Interviewer: What surface does this minibinder cover on its target, the YlxR domain-containing protein from Actinomycetes?

Designer: An arginine-rich patch made of strands, loops and part of a helix.

Interviewer: Here is the target sequence: MVRRAHPERTCVGCRKRAPASELLRIVAVGDEDGHSLRPDPSRSLPGRGANMHPDPACFALAVRRRAFGRALRLTGVPDHGAVAEHVDAPTTTSGQPDRARVASKVGRPT

And here is the 78-residue starting binder: NLYMRMRRMRRKVRRKLREFFRENPDPEPSDINVDIYAFLDEAREKGLLREAIEAIEEVIEGEPPSVRREAREILAQQ

Co-folded model of the target and the binder:
């Protein structure tokens, strides 16, 4: 038996192989009326997934090539918004709803 | 020399796709999907789509039903 350090997956954008740990898994949610792409960074969501470098460049390639529809077997053009936000967003956590008491000035570390 | 380019395309697809399956004995459907589309897109640009399709069909014959099903659904849309 051979244990590999990291299974390799293929990025749907640039089509290069990389360890799965370096790629963002993306799934589709929705139905025949329309689909949205959903980032799955913990790789825990069920169903068919696509893998992509979490880079704006690979995202742009995947969009132009309609790679998400191909990999996820979608009809129509899915909403890319959540993935676009994920690849551009810093890891900044806004306050959670159940903590509406924002410590006002405690603010954000810079 | 079209005949030689046709045979070279088939050999390339067979070699690389067999290598993929050897290194990934339980691949995810999306990985199979991306690899196959990469071959088909390249072959289409070179006017060798039929040769790539035939090579893919030959390679997947020895793979489990789930792999064959994924690949054949893609090929049916070509």

How are replacements compared?

Designer: Each step is compared with the parent sequence, the best design so far. The structures, and every verdict on whether binding strengthens, weakens or holds, come from computation rather than measurement.

Interviewer: Take E73→N, in the binder's fourth helix. The glutamate lies against target R73 and forms a salt bridge with it. What happens?

Designer: It scores below the parent sequence. Asparagine still touches target R73, but a neutral amide cannot form the salt bridge, which probably explains the loss.

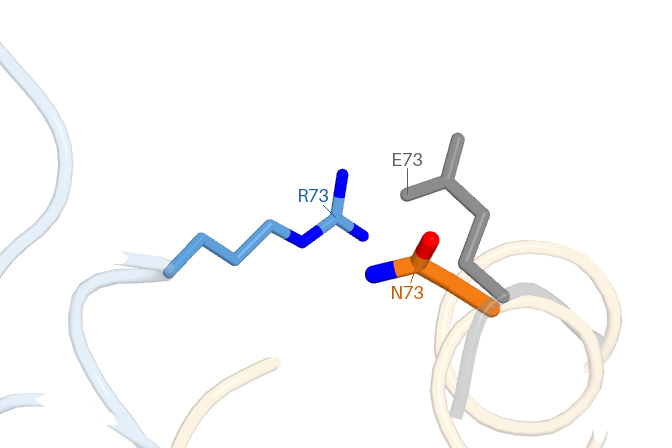
E73→N beside target R73, with the old side chain gray, the new one orange and the target blue. The close-ups each come from a single predicted structure, whose polar contacts are dashed; the text follows the consensus of the predictions, so the two can differ.

Interviewer: What about N33→W, in the binder's second helix? The asparagine hydrogen-bonds to the backbone of target R70.

Designer: That ranks far lower. No reliable bound arrangement emerges, so I can only suggest that the bulky indole fits poorly so near the target backbone.

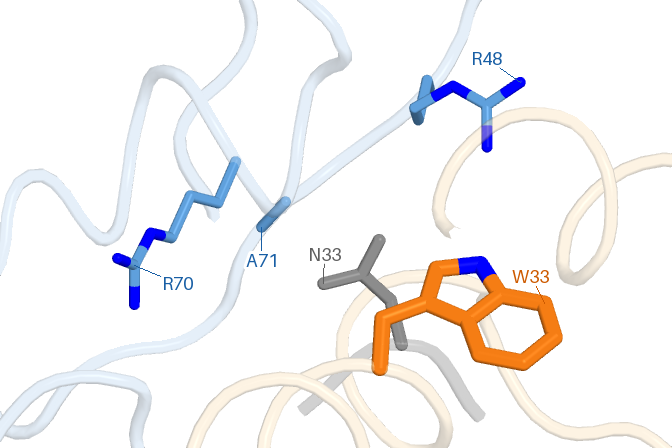
N33→W with target R48, R70 and A71.

Interviewer: On the same helix, binder D31 rests against target R9, pairs with its charge and hydrogen-bonds to the backbone of target T10. How does D31→E fare?

Designer: It is computed to be strongly unfavorable. Glutamate keeps those contacts, but binder D41 loses its salt bridge to target R15, and binder N33 shifts its backbone hydrogen bond from target R70 to A71. The extra methylene may push the helix out of register.

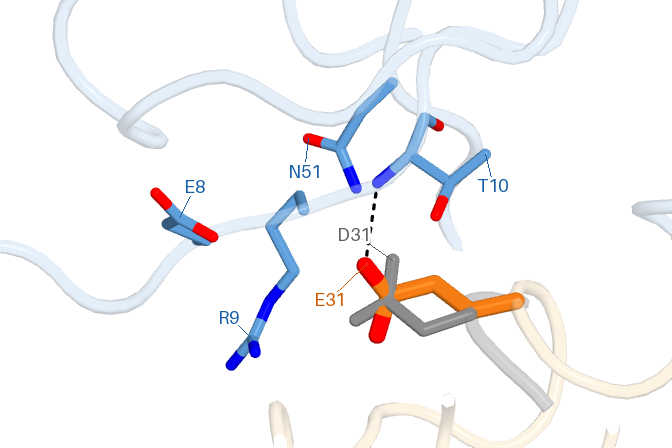
D31→E with target E8, R9, T10 and N51.

Interviewer: And F20→S/E28→Q/E70→K? Binder F20 leans on target R17, E28 forms a salt bridge with target R9, and E70 does so with target R48 and R73.

Designer: The combination scores far below the parent sequence, with no dependable placement. Removing an aromatic contact, neutralizing an acid and putting lysine near arginines could each hurt, but their effects cannot be separated.

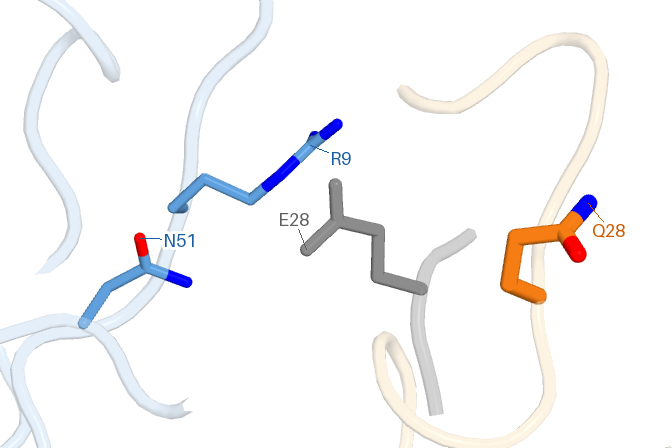
E28→Q near target R9 and N51, with the variant overlaid on the earlier design's pose.

Interviewer: Consider N24→Y/E28→W/D31→Y. Binder N24, in a loop, just grazes target E8, R9 and R17, while the two acids pair with target R9.

Designer: This is predicted to destabilize the complex greatly. The binding geometry is uncertain, but aromatic rings plausibly make poor substitutes for the carboxylates around target R9.

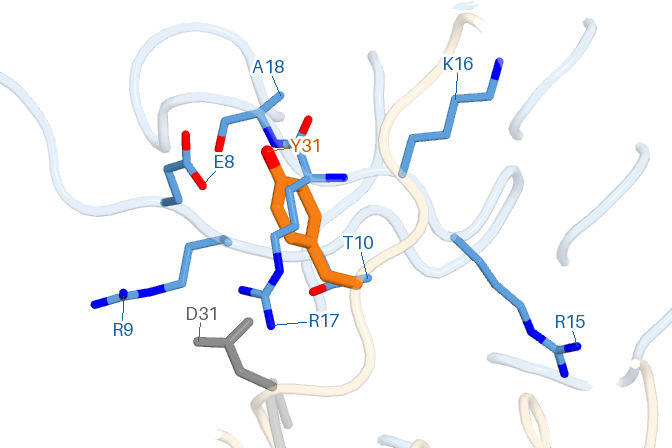
D31→Y near target R9, T10, R15 and R17, with the variant superimposed on the earlier design's pose.

Interviewer: What of E28→W/D41→Y/E73→W? Binder E28 pairs with target R9, D41 with target R15 and R70, and E73 with target R73.

Designer: It ranks much lower, and the new contacts cannot be assigned with confidence. Stripping negative charge from across this positive patch is a likely cause, though no single replacement can be blamed.

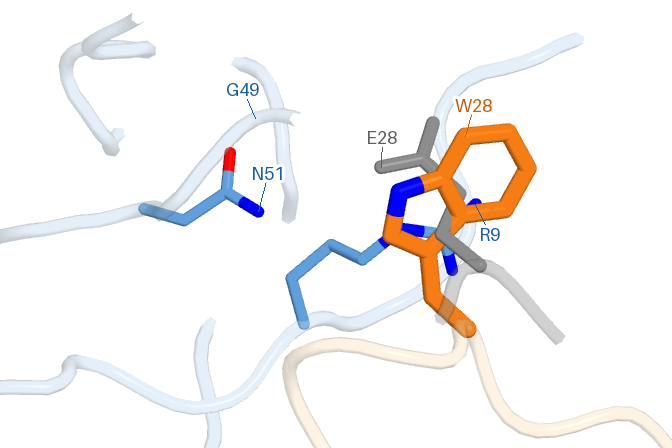
E28→W with target R9, G49 and N51.

Interviewer: How about D35→S/A38→G/D41→R, all in the binder's second helix? D35 only brushes target R17, A38 sits against target R15, and D41 bridges target R15 and R70.

Designer: Together they are computed to be very unfavorable. Serine and glycine make no lasting target contact, and the new arginine faces target R15 and R70. Charge repulsion may contribute, as may glycine's tendency to loosen helices.

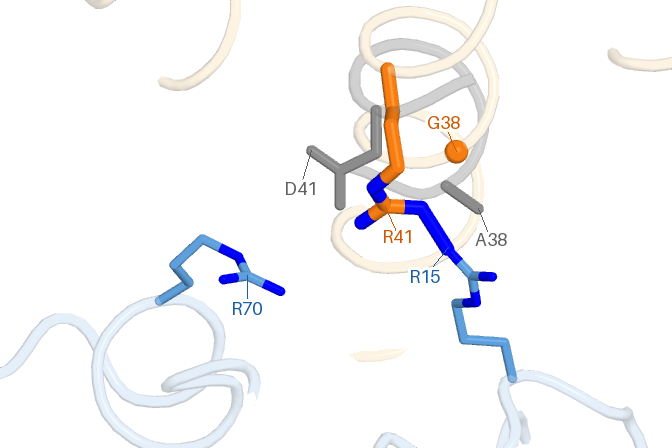
D41→R and A38→G with target R15 and R70.

Interviewer: And E23→D/Y37→E/E70→W? Binder E23 has no consistent partner, Y37 lies along target R70, and E70 pairs with target R48 and R73.

Designer: That step scores far below the parent sequence and yields no trustworthy complex. Losing the tyrosine's broad surface, the salt bridges of binder E70, or both could be responsible.

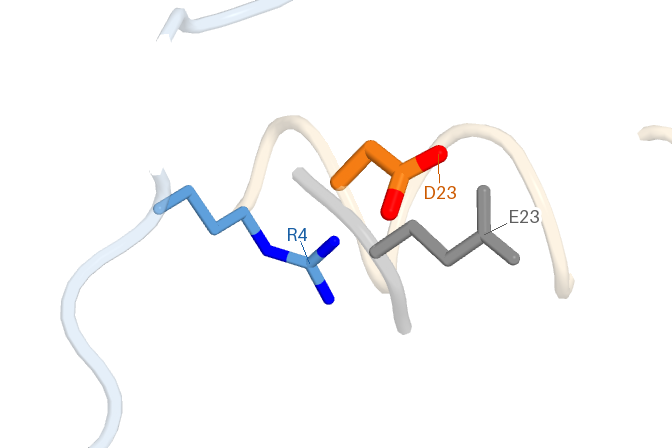
E23→D and target R4, with the variant placed on the earlier design's pose.

Interviewer: Binder S30, in the second helix, hydrogen-bonds to the backbone of target G49. What does S30→T do?

Designer: It ranks lower. Threonine keeps the hydrogen bond and adds contact with target R48, A50 and A71, so the contacts do not explain the decline.

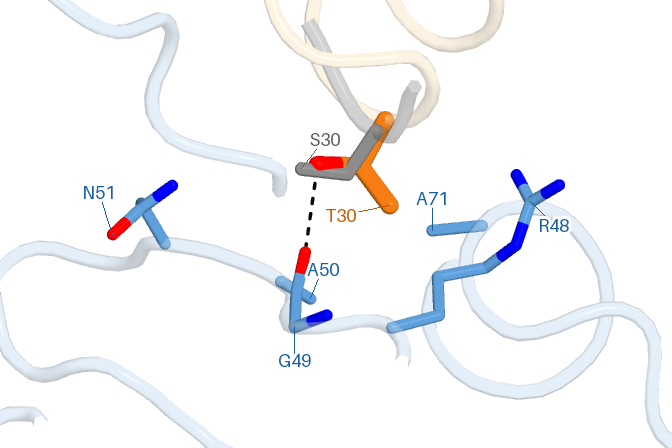
S30→T with target R48, G49, A50 and A71.

Interviewer: Along that helix, binder V34 nestles against target T10, V12 and R15. What about V34→T?

Designer: It scores above the parent sequence and is carried forward. Threonine touches target T10 and R15 but no longer V12, and binder N24 gains a hydrogen bond to target R17. A hydroxyl on a side chain of similar size may suit these largely polar surroundings.

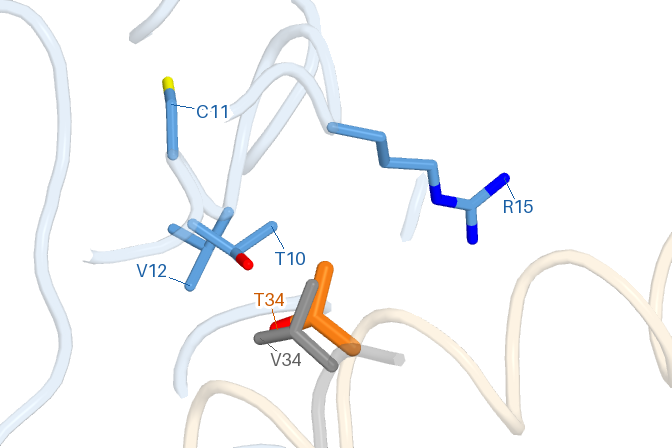
V34→T with target T10, C11, V12 and R15.

Interviewer: One turn further on, binder A38 rests against target R15. How does A38→E compare?

Designer: It is predicted to destabilize the complex substantially. Glutamate touches target R15 without forming a salt bridge. Binder E73 gains one with target R73 relative to this parent sequence, but binder N24 loses its hydrogen bond to target R17. Perhaps the longer side chain disturbs the helix's seating.

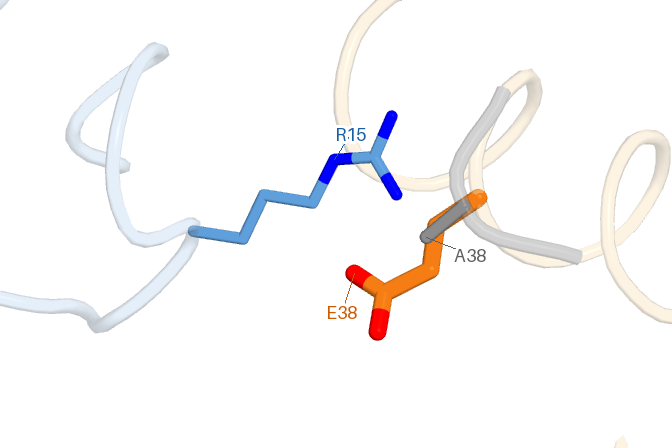
A38→E beside target R15.

Interviewer: What about N33→H, where the binder's asparagine bonds to the backbone of target R70?

Designer: It ranks far lower. Histidine preserves that bond and reaches target R73, and binder E73 gains a salt bridge there, so the contacts offer no clear explanation. Taken with the tryptophan result, it suggests that rings fit this position poorly.

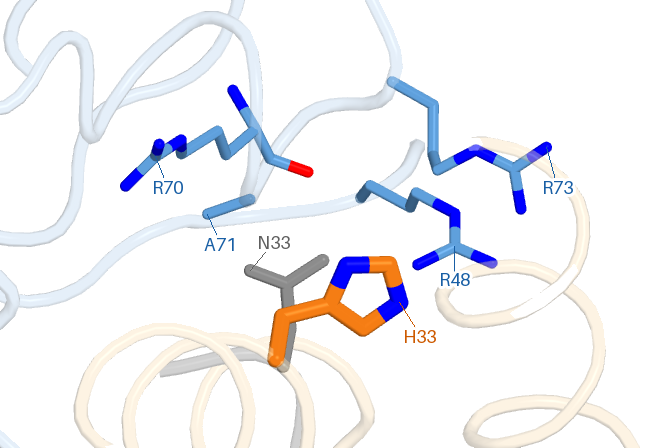
N33→H with target R48, R70, A71 and R73.

Interviewer: In the binder's loop, N24 now touches target R17 and hydrogen-bonds to it. What follows from N24→M?

Designer: This is computed to be favorable, and it joins the parent sequence. Methionine gives up the hydrogen bond but lies against target R9 and R17, while binder D31 gains a further hydrogen bond to target T10. A flexible nonpolar chain probably suits the hydrocarbon stems of those arginines.

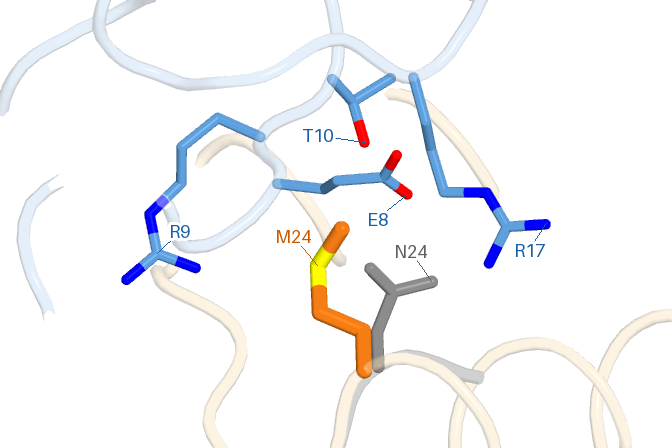
N24→M with target E8, R9, T10 and R17.

Interviewer: With that methionine against target R9 and R17, what does M24→W do?

Designer: The variant scores far below the parent sequence. Tryptophan touches target E8, R9 and R17, so lost contact is not the explanation. Its rigid ring may adapt to this surface less well than methionine does.

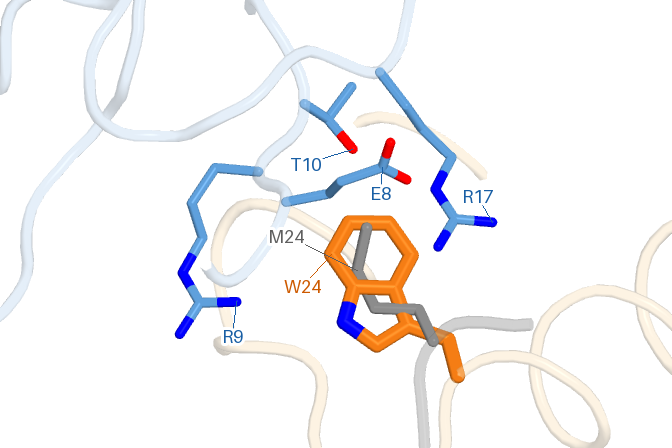
M24→W with target E8, R9, T10 and R17.

Interviewer: From the fourth helix, binder E70 forms salt bridges with target R48 and R73. And E70→D?

Designer: A large destabilization of the complex is predicted. Aspartate loses those bridges and only skims target R73. Binder D31 also loses its added hydrogen bond, and binder N33 switches from target R70 to A71. The shorter acid apparently lacks the reach.

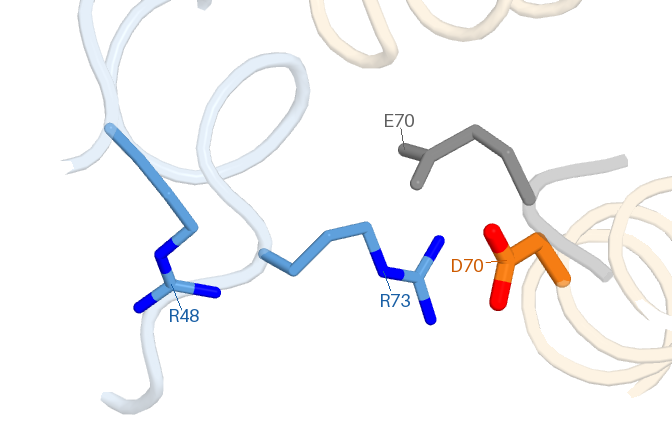
E70→D with target R48 and R73.

Interviewer: What about D31→Q? The binder's aspartate pairs with target R9 and hydrogen-bonds to target T10.

Designer: It ranks much lower, with no convincing docked arrangement. Glutamine removes the charge and adds length. Since glutamate also fares badly here, length probably matters in its own right.

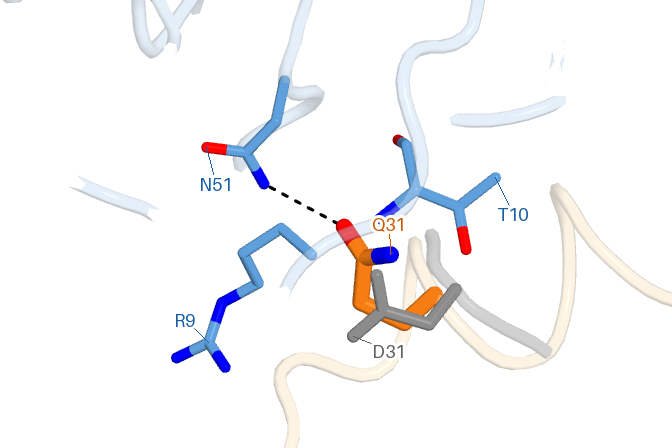
D31→Q with target R9, T10 and N51.

Interviewer: Consider E23→K/D26→H/D35→Q. Binder E23, in the first helix, now has a salt bridge to target R17. Binder D26, in the loop, scarcely meets target R9, and D35 has no regular partner.

Designer: The set is predicted to stabilize the complex, and all three enter the parent sequence. Lysine lies against target R17 despite their like charges, histidine still scarcely meets target R9, and glutamine has no steady partner. These contacts do not explain the gain, and no replacement can be credited alone.

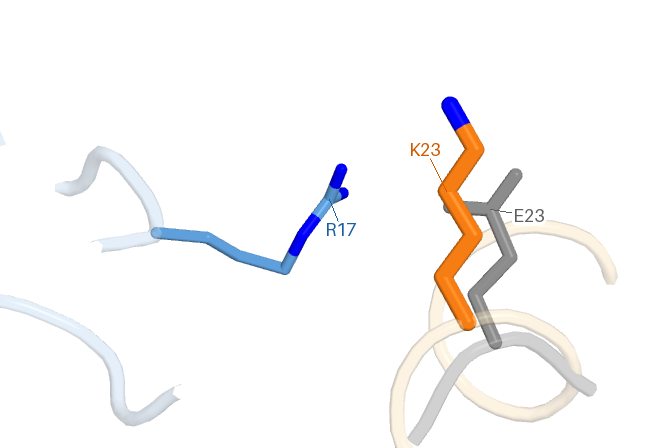
E23→K beside target R17.

Interviewer: Binder M24 currently contacts target E8, R9 and R17. What happens with M24→N?

Designer: It scores below the parent sequence, so methionine stays. Asparagine recovers its hydrogen bond to target R17, but the broader packing disappears and binder K23 loses contact with that arginine. This again suggests that flexible packing is worth more here than the hydrogen bond.

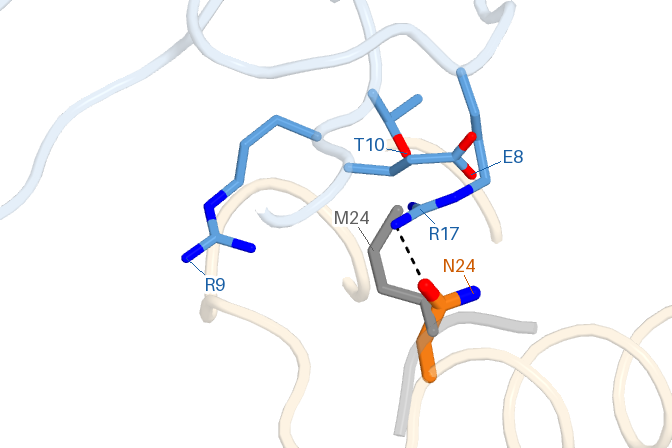
M24→N with target E8, R9, T10 and R17.

Interviewer: Which design ranks highest overall?

Designer: The one carrying E23→K/N24→M/D26→H/V34→T/D35→Q. It ranks far higher than the start, and its interface is predicted with confidence.

Its sequence is: NLYMRMRRMRRKVRRKLREFFRKMPHPEPSDINTQIYAFLDEAREKGLLREAIEAIEEVIEGEPPSVRREAREILAQQ

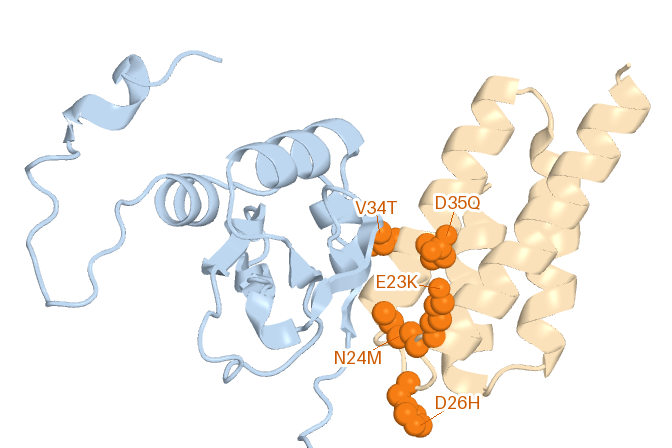
The whole final complex, with the target pale blue, the binder pale orange and side chains that differ from the start as orange spheres.

Interviewer: So what does this target want from a binder?

Designer: The predictions favor precisely placed acids facing its arginines. Binder D31 engages target R9 and T10 and does best as the short aspartate, whereas binder E70 seems to need glutamate's reach to meet target R48 and R73. Binder E73 is also better as an acid than as asparagine. Binder E28 pairs with target R9, D41 with target R15 and R70, and Y37 covers target R70, though these three are only ever replaced in combinations.

Around those charges, the predictions favor a flexible methionine at binder position 24, against target R9 and R17, and compact side chains along the second helix. Serine at 30 and asparagine at 33 bond to the target backbone, threonine at 34 meets target T10 and R15, and alanine at 38 sits against target R15. Binder K23, H26 and Q35 are supported only as a group.

They disfavor rings at binder position 33, tryptophan at 24, and trading the salt-bridging acids at 28, 41, 70 and 73 for aromatic or basic residues, at least in the combinations tried. Nor is an acid beside an arginine automatically helpful, as glutamate at binder position 38 shows. On this surface, predicted binding appears to depend on a side chain's length and shape as well as its charge.